The binder covers a mostly helical surface of its target, a carboxymuconolactone decarboxylase family protein from Georgenia. Aromatic and aliphatic side chains lie across this patch, with arginines, histidines and a glutamate alongside. Every structure and effect described here is computed, and none comes from a binding measurement.

Target sequence: MAAERQGVSRRLMELVNVRASQLNGCARCLDEHIPRALEAGETIQRIGVLPAWRETRLFDEVERAALEITESVTQDSGHLADDDRRRLREVLGDERFSLVAWIAITINSYNRVSILSGHQPRHRD

Starting binder: SFEAQVEEIKAAFAEQGVELTDEDLAEAEELVRLYFGDEDDEEYRQELTLASLIVVAARKAQAQAQ

Here is the predicted structure of the unmutated complex.
């Protein structure tokens, strides 16, 4: 992971984290990562419409590719049709494709831990 | 204990030909800091670290299969 984040900004990472956490219903992870996304430059508008990202033009080509990977990892065990895998690799390049995939896998594992162990959003002072 | 759980993970991956080291554990701890900062709930941080160690191990196993 030492070379992770080359070509993947903190904002894009947090977009992946928020989307996976929405899909898995992880309240603790949403409470952690939505503030981190905002700090990294996301907006309340973009976070609020994120579940409908396919229907809007608020997300650019790279962001949409990352969201496709995130949804595949989270809801389809990482399955991608061969044409989709090739297209996504063309958009991201092989290194960013791999980084986004591992970010999605990582947040999914944290979603599972947090949900199974019953961790809840904490009050922020 | 957390230490025992780490050793169980190391043993399981060793049976699959993947050796996990203290450096891999340090990477797992850094992953938790990347995602959660300085999480002050020790039990939660340890749970997240165990998940991270499995991710690090899986990535290492993938690299060896290439």

The binder meets this surface with helix 2, helix 3 and the loop between them. Each mutant is made from the template, the best design so far, and compared with it. Edits always refer to the binder.

## Mutant 1: L34Q, Y35K

In helix 2, L34 lies against target M13 and hydrogen-bonds through its backbone to target R10. Y35 nestles among target M13, N17, H33, T106, I107 and Y110, with a backbone hydrogen bond to target R36.

Predicted affinity falls sharply, and no reliable binding mode emerges. Burying a lysine charge in place of a ring is probably costly, though L34Q may contribute. The template stays.

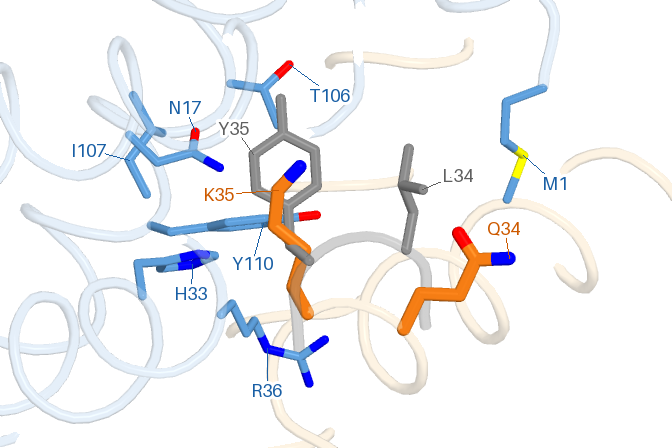
Y35K and L34Q near target N17, H33, I107 and Y110, with old side chains gray, new ones orange and target residues blue. Throughout, dashed lines are the polar contacts of just the one model drawn; the text counts only contacts that most of the models share.

## Mutant 2: L31D, S52L, R59Q

L31, in helix 2, touches target M1. In helix 3, S52 hydrogen-bonds to target Y110, and R59 rests on target M1 and W102.

The result is a large decrease in predicted affinity, with the binder's placement uncertain. Leucine cannot supply serine's hydrogen bond, and aspartate is a poor partner for methionine, but the edits cannot be judged separately.

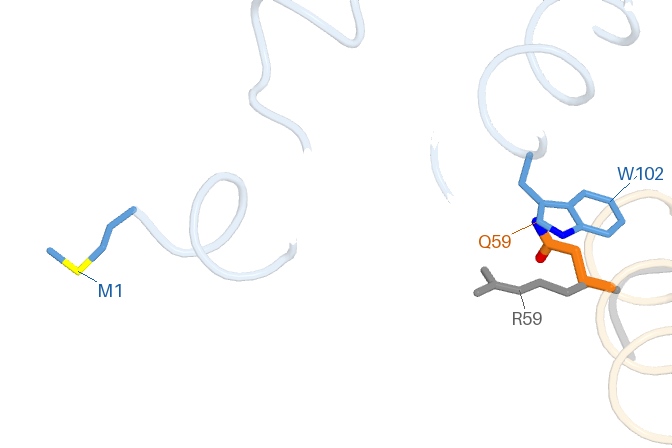
R59Q beside target M1 and W102.

## Mutant 3: L34E, V55L, R59M

These edits replace L34, next to target R10 and M13, and the helix 3 residues V55 and R59, which both contact target W102.

Predicted affinity decreases. E34 forms a salt bridge with target R10 but gives up M13, L55 shifts to target T106, and M59 keeps the arginine's partners. Binder A51 and A58 lose touch with target Y110 and W102, respectively. The salt bridge and small gains elsewhere apparently do not repay the lost packing.

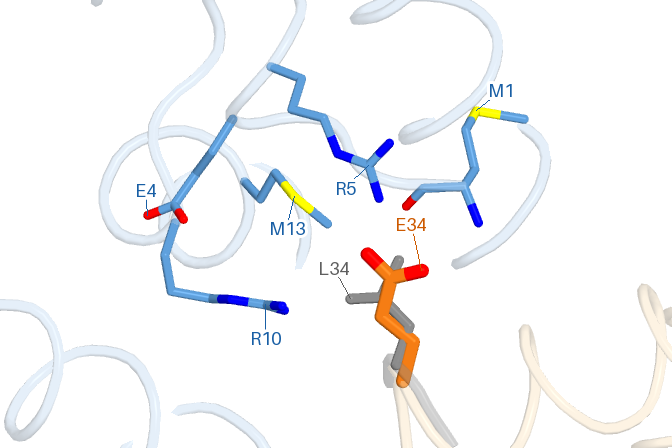
L34E with target R10 and M13.

## Mutant 4: F36Q, R59K

F36, in helix 2, lies against target E32 and Y110, its backbone bonded to target R36. R59 spans target M1 and W102.

Predicted affinity rises, and both edits enter the template. Q36 leaves target Y110, keeps the other contacts and adds a hydrogen bond to target H33, while K59 retains only W102. Binder E47 now hydrogen-bonds to target H119, and L48 reaches target V113. An amide plausibly suits the polar surroundings of position 36, although either edit could drive the gain.

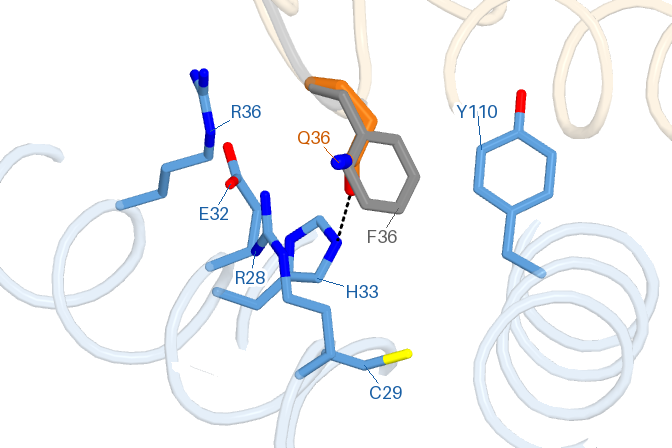
F36Q with target E32, H33, R36 and Y110.

## Mutant 5: Y44A, L48Y

Early in helix 3, Y44 contacts target R28, S114 and H119 and hydrogen-bonds to S114. One turn along, L48 covers target Y110 and V113.

Predicted affinity drops steeply, leaving no dependable model of the complex. Alanine removes both ring and hydroxyl at 44, and a tyrosine at 48 may be too bulky for the leucine's place.

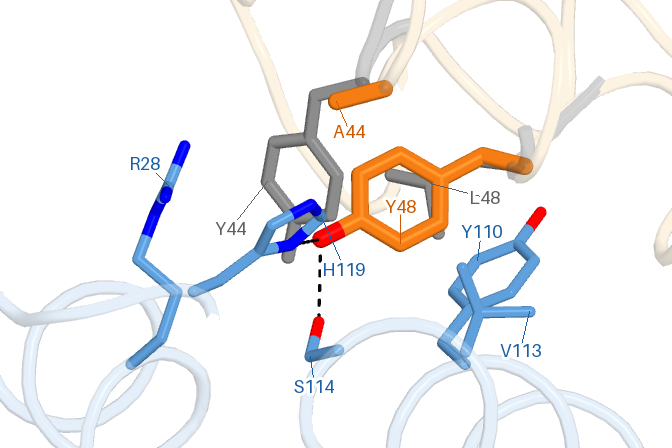
L48Y and Y44A near target R28, Y110, V113, S114 and H119.

## Mutant 6: Y35N, Q36F

Y35 fills its pocket and, in this template, also hydrogen-bonds to the backbone of target I103. Q36 hydrogen-bonds to target H33, and its edit restores the starting residue.

This pair lowers predicted affinity. N35 reaches only target H33 and Y110, while F36 touches target C29 and Y110 without the H33 bond. Binder L34 also slips away from target R10 and M13. An underfilled pocket is a likely cause, perhaps compounded by the reversion.

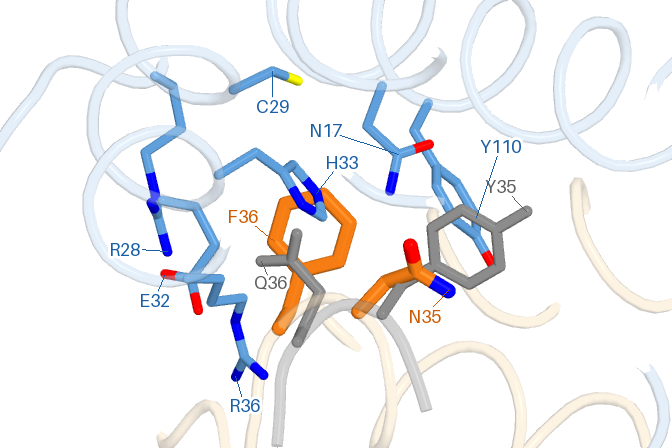
Y35N and Q36F among target C29, E32, H33 and Y110.

## Mutant 7: A58P, K59W, Q62F

A58, K59 and Q62 all meet target W102 near the end of helix 3, and Q62 also hydrogen-bonds to it.

A large fall in predicted affinity follows, with no trustworthy arrangement of the chains. Proline lacks the backbone NH that a helix needs, and the added rings may crowd the tryptophan.

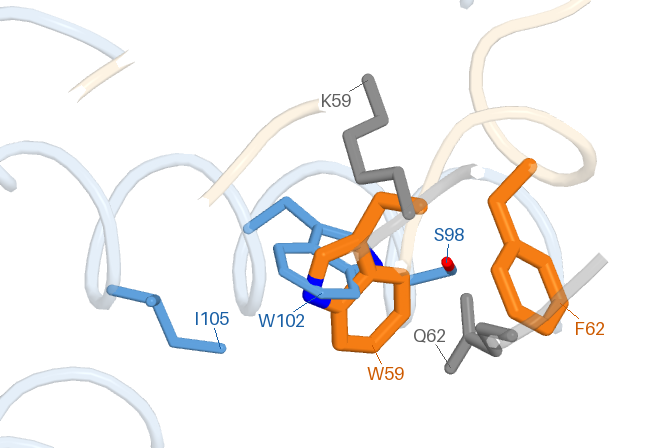
Q62F and K59W, laid onto the template's pose, near target S98, W102 and I105.

## Mutant 8: L31Y, A51L

L31 touches target M1, and the methyl group of A51, in helix 3, sits against target Y110. Both edits add bulk.

Predicted affinity decreases greatly, and the binder finds no clear position. If alanine allows a close approach to target Y110, leucine could push the helix away, though the tyrosine at 31 may also interfere.

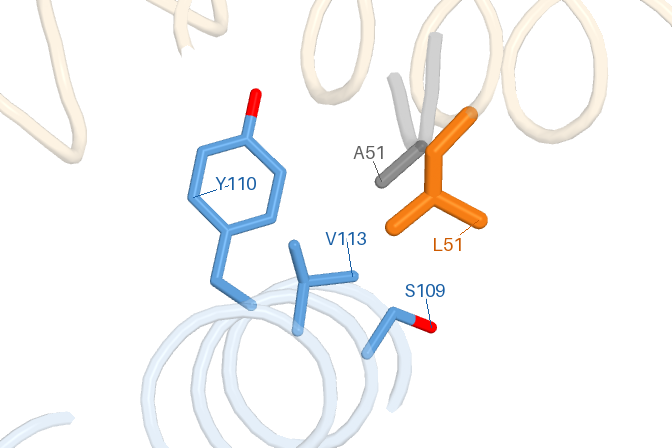
A51L facing target S109, Y110 and V113.

## Mutant 9: E39D, S52L, V55S

Loop residue E39 forms a salt bridge with target R28 while lying near the like-charged target E32. S52 hydrogen-bonds to target Y110, and V55 leans on target W102.

Here predicted affinity falls far, without a convincing complex. S52L is shared with mutant 2, which casts suspicion on it. However, aspartate also shortens the reach to target R28, and serine removes nonpolar surface at 55.

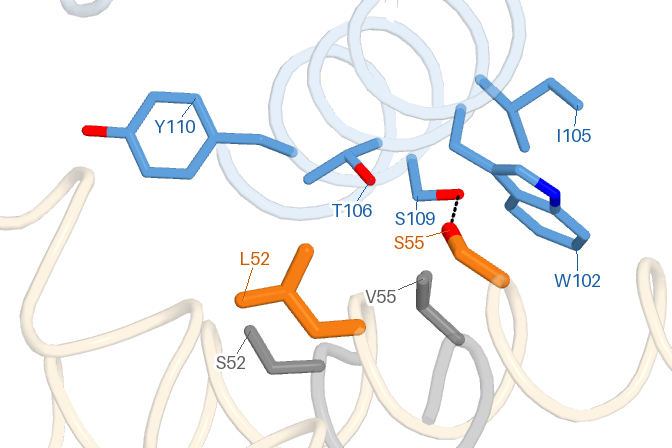
V55S and S52L near target W102, T106 and Y110.

## Mutant 10: Y35F, L48A, S52E

Y35 loses the hydroxyl available to the backbone of target I103. L48, on target Y110 and V113, shrinks, and S52, bonded to Y110, becomes an acid.

The combination brings a steep decrease in predicted affinity and no settled pose. Stripping packing from target Y110 while placing a charge beside it could explain this, but the part played by Y35F is unresolved.

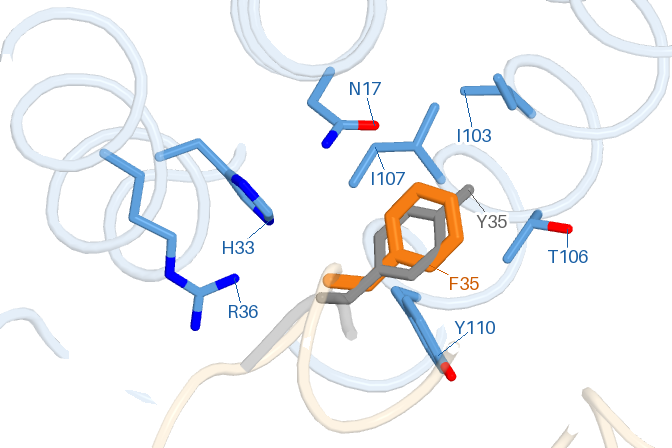
Y35F among target H33, I103, I107 and Y110.

## Mutant 11: S52Y, K59Q

The small S52 hydrogen-bonds to target Y110, and K59 lies along target W102.

Predicted affinity falls heavily, and the docking is unreliable. Every mutant with a larger residue at 52 has fared this way, suggesting limited room, though each carries other edits.

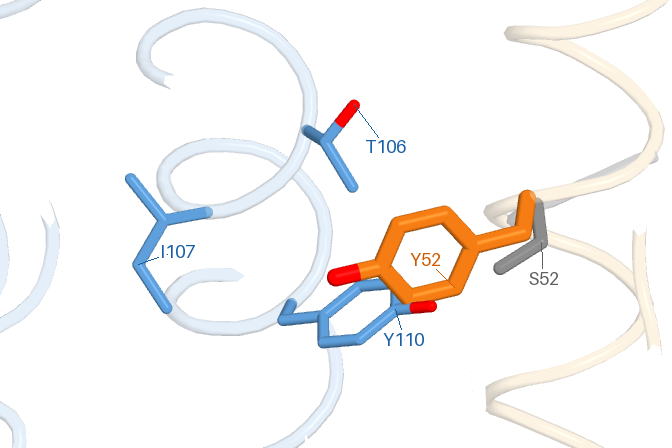
S52Y, laid onto the template's pose, beside target T106, I107 and Y110.

## Mutant 12: Q36Y, K59Q

Q36 touches target E32 and hydrogen-bonds to target H33, while K59 contacts target W102.

Predicted affinity is essentially unchanged, and the template is kept. Y36 rests against target E32, H33 and Y110, and Q59 still covers W102. Binder Y35 loses its bond to target I103, and L48 its contact with target V113. The new ring packing may offset these losses. Because K59Q is tolerated here, S52Y probably caused the fall in mutant 11.

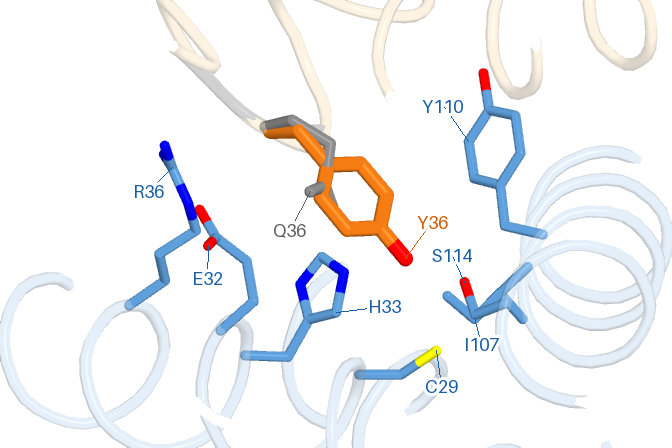
Q36Y with target E32, H33, R36 and Y110.

## Mutant 13: Y35F, L48A, S52A

Mutant 10 returns with alanine at 52. The old residues are again Y35 in its pocket, L48 on target Y110 and V113, and S52 bonded to Y110.

Predicted affinity again decreases sharply, with no credible binding mode. The acid in mutant 10 is therefore unlikely to be the whole explanation. Both mutants lose the leucine and the hydroxyls at 35 and 52.

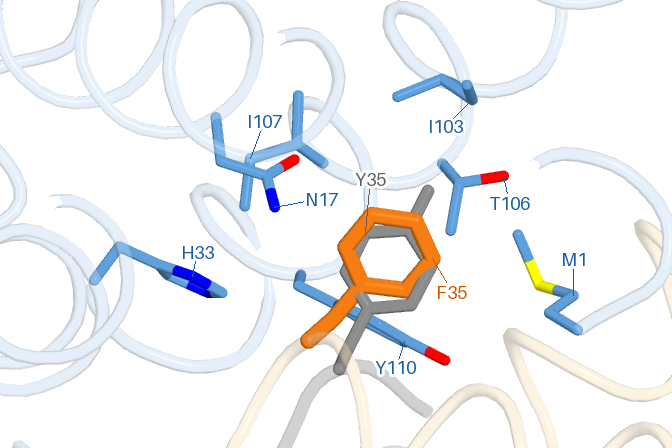
Y35F surrounded by target N17, H33, T106 and Y110.

## Mutant 14: Y44W, E47Q

Y44 sits among target R28, S114 and H119, hydrogen-bonding to S114. Nearby in helix 3, E47 hydrogen-bonds to target S117 and H119.

The fall in predicted affinity is large, and the binder's position is unresolved. Tryptophan, like alanine in mutant 5, lacks the tyrosine's hydroxyl and shape, which may matter here. Neutralizing E47 could also weaken its hydrogen bonds.

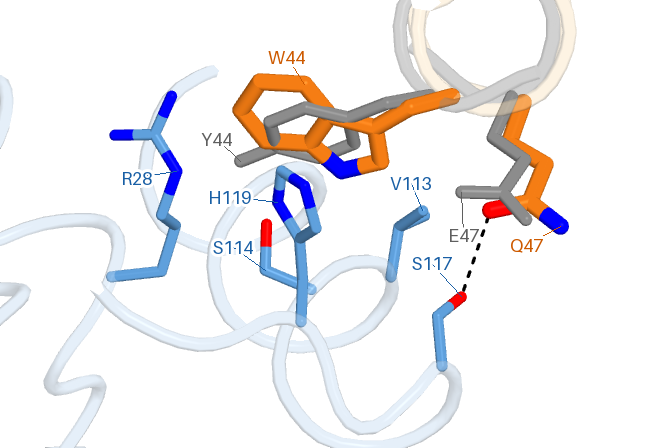
Y44W and E47Q near target R28, S114, S117 and H119.

## Mutant 15: E15R, Y35F, D40P

Neither E15 in helix 1 nor D40 in the loop makes lasting contact with the target. Y35 occupies its pocket, bonded to the backbone of target I103.

Predicted affinity increases, and all three edits are carried forward. F35 keeps the ring's packing and adds packing on target I103, though the hydrogen bonds to target I103 and R36 disappear. R15 and P40 stay clear of the target.

Phenylalanine may suit the largely nonpolar pocket, proline may stiffen the loop, and arginine reduces the binder's negative charge, but none is tested alone. The falls in mutants 10 and 13 now point toward positions 48 and 52.

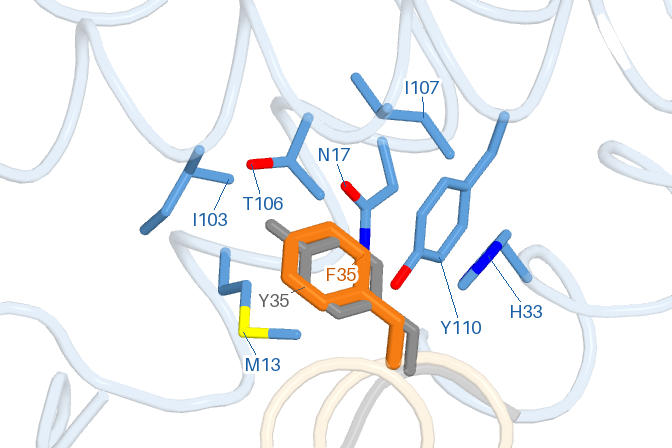
Y35F within target M13, H33, I103, I107 and Y110.

## Mutant 16: L31E, E39V

In this template L31 touches target M1 and T106. E39 pairs with target R28, close to target E32.

Predicted affinity falls. E31 keeps only target T106, and V39 makes no persistent target contact. Any relief of repulsion from target E32 seems outweighed by losing the salt bridge, the methionine packing, or both.

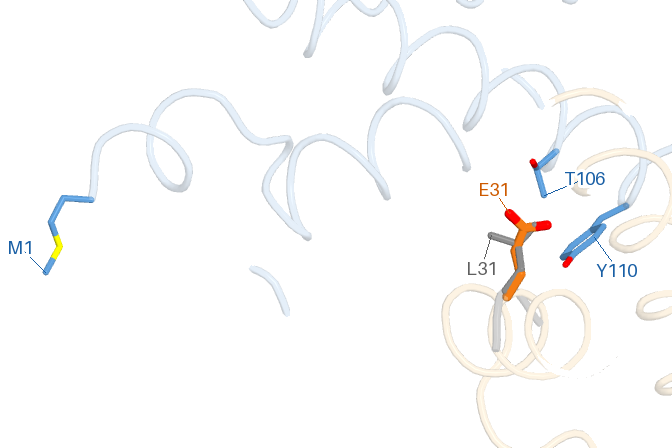
L31E near target M1, T106 and Y110.

## Mutant 17: E39Y, V55T

E39 supplies the salt bridge to target R28, and V55 lies on target W102.

There is a large decrease in predicted affinity. Y39 finds no stable partner, while T55 still touches target W102. Binder F35 gains a backbone bond to target R36, but L31, F35 and Q62 lose packing on target T106, I107 and W102, respectively. The missing salt bridge and a more polar residue at 55 may together loosen the interface.

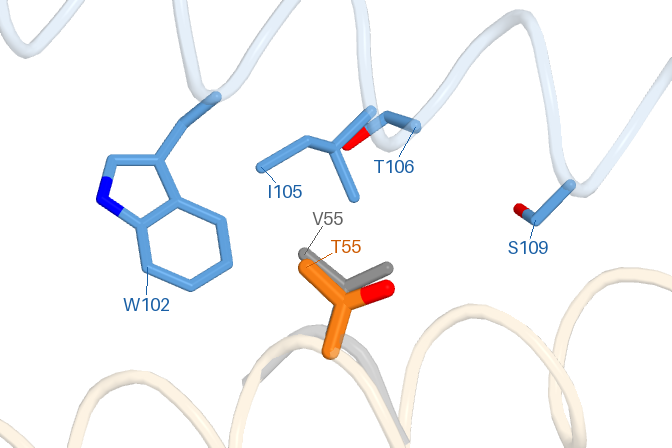
V55T beside target W102, I105, T106 and S109.

## What the target wants

Mutant 15 is the best design overall. It carries E15R, Y35F, F36Q, D40P and R59K, has a confidently modelled interface, and shows a large rise in predicted affinity over the start.

Final binder: SFEAQVEEIKAAFARQGVELTDEDLAEAEELVRLFQGDEPDEEYRQELTLASLIVVAAKKAQAQAQ

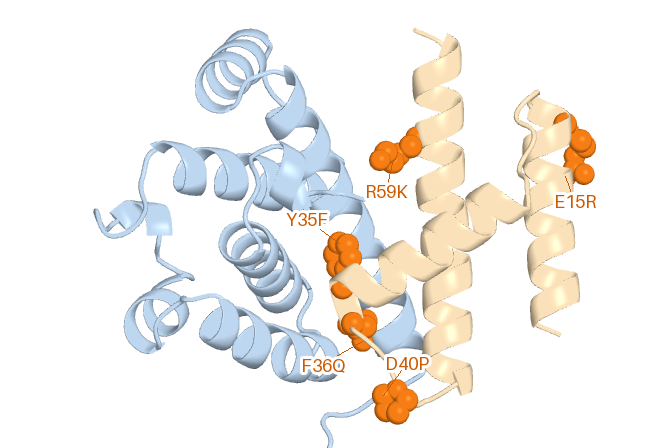
The whole final complex, with the target pale blue, the binder pale orange and side chains that differ from the start as orange spheres.

Because edits always come in groups, preferences at single positions are inferences. On binder helix 2, the predictions favor an aromatic ring at 35, in the pocket lined by target M13, H33, I107 and Y110, supported by leucines at 31 and 34. Position 36 accepts glutamine or tyrosine beside target H33. In the loop, glutamate at 39 is preferred opposite target R28.

On helix 3, they favor Y44 and E47 near target H119, and L48, a small A51 and the hydroxyl of S52 around target Y110. V55, A58 and Q62 cover target W102, where position 59 tolerates lysine or glutamine.

The predictions argue against polar or charged replacements at 31, 34, 35 and 55, added bulk at 51 or 52, resizing 44 or 48, proline within helix 3, and giving up the salt bridge to target R28.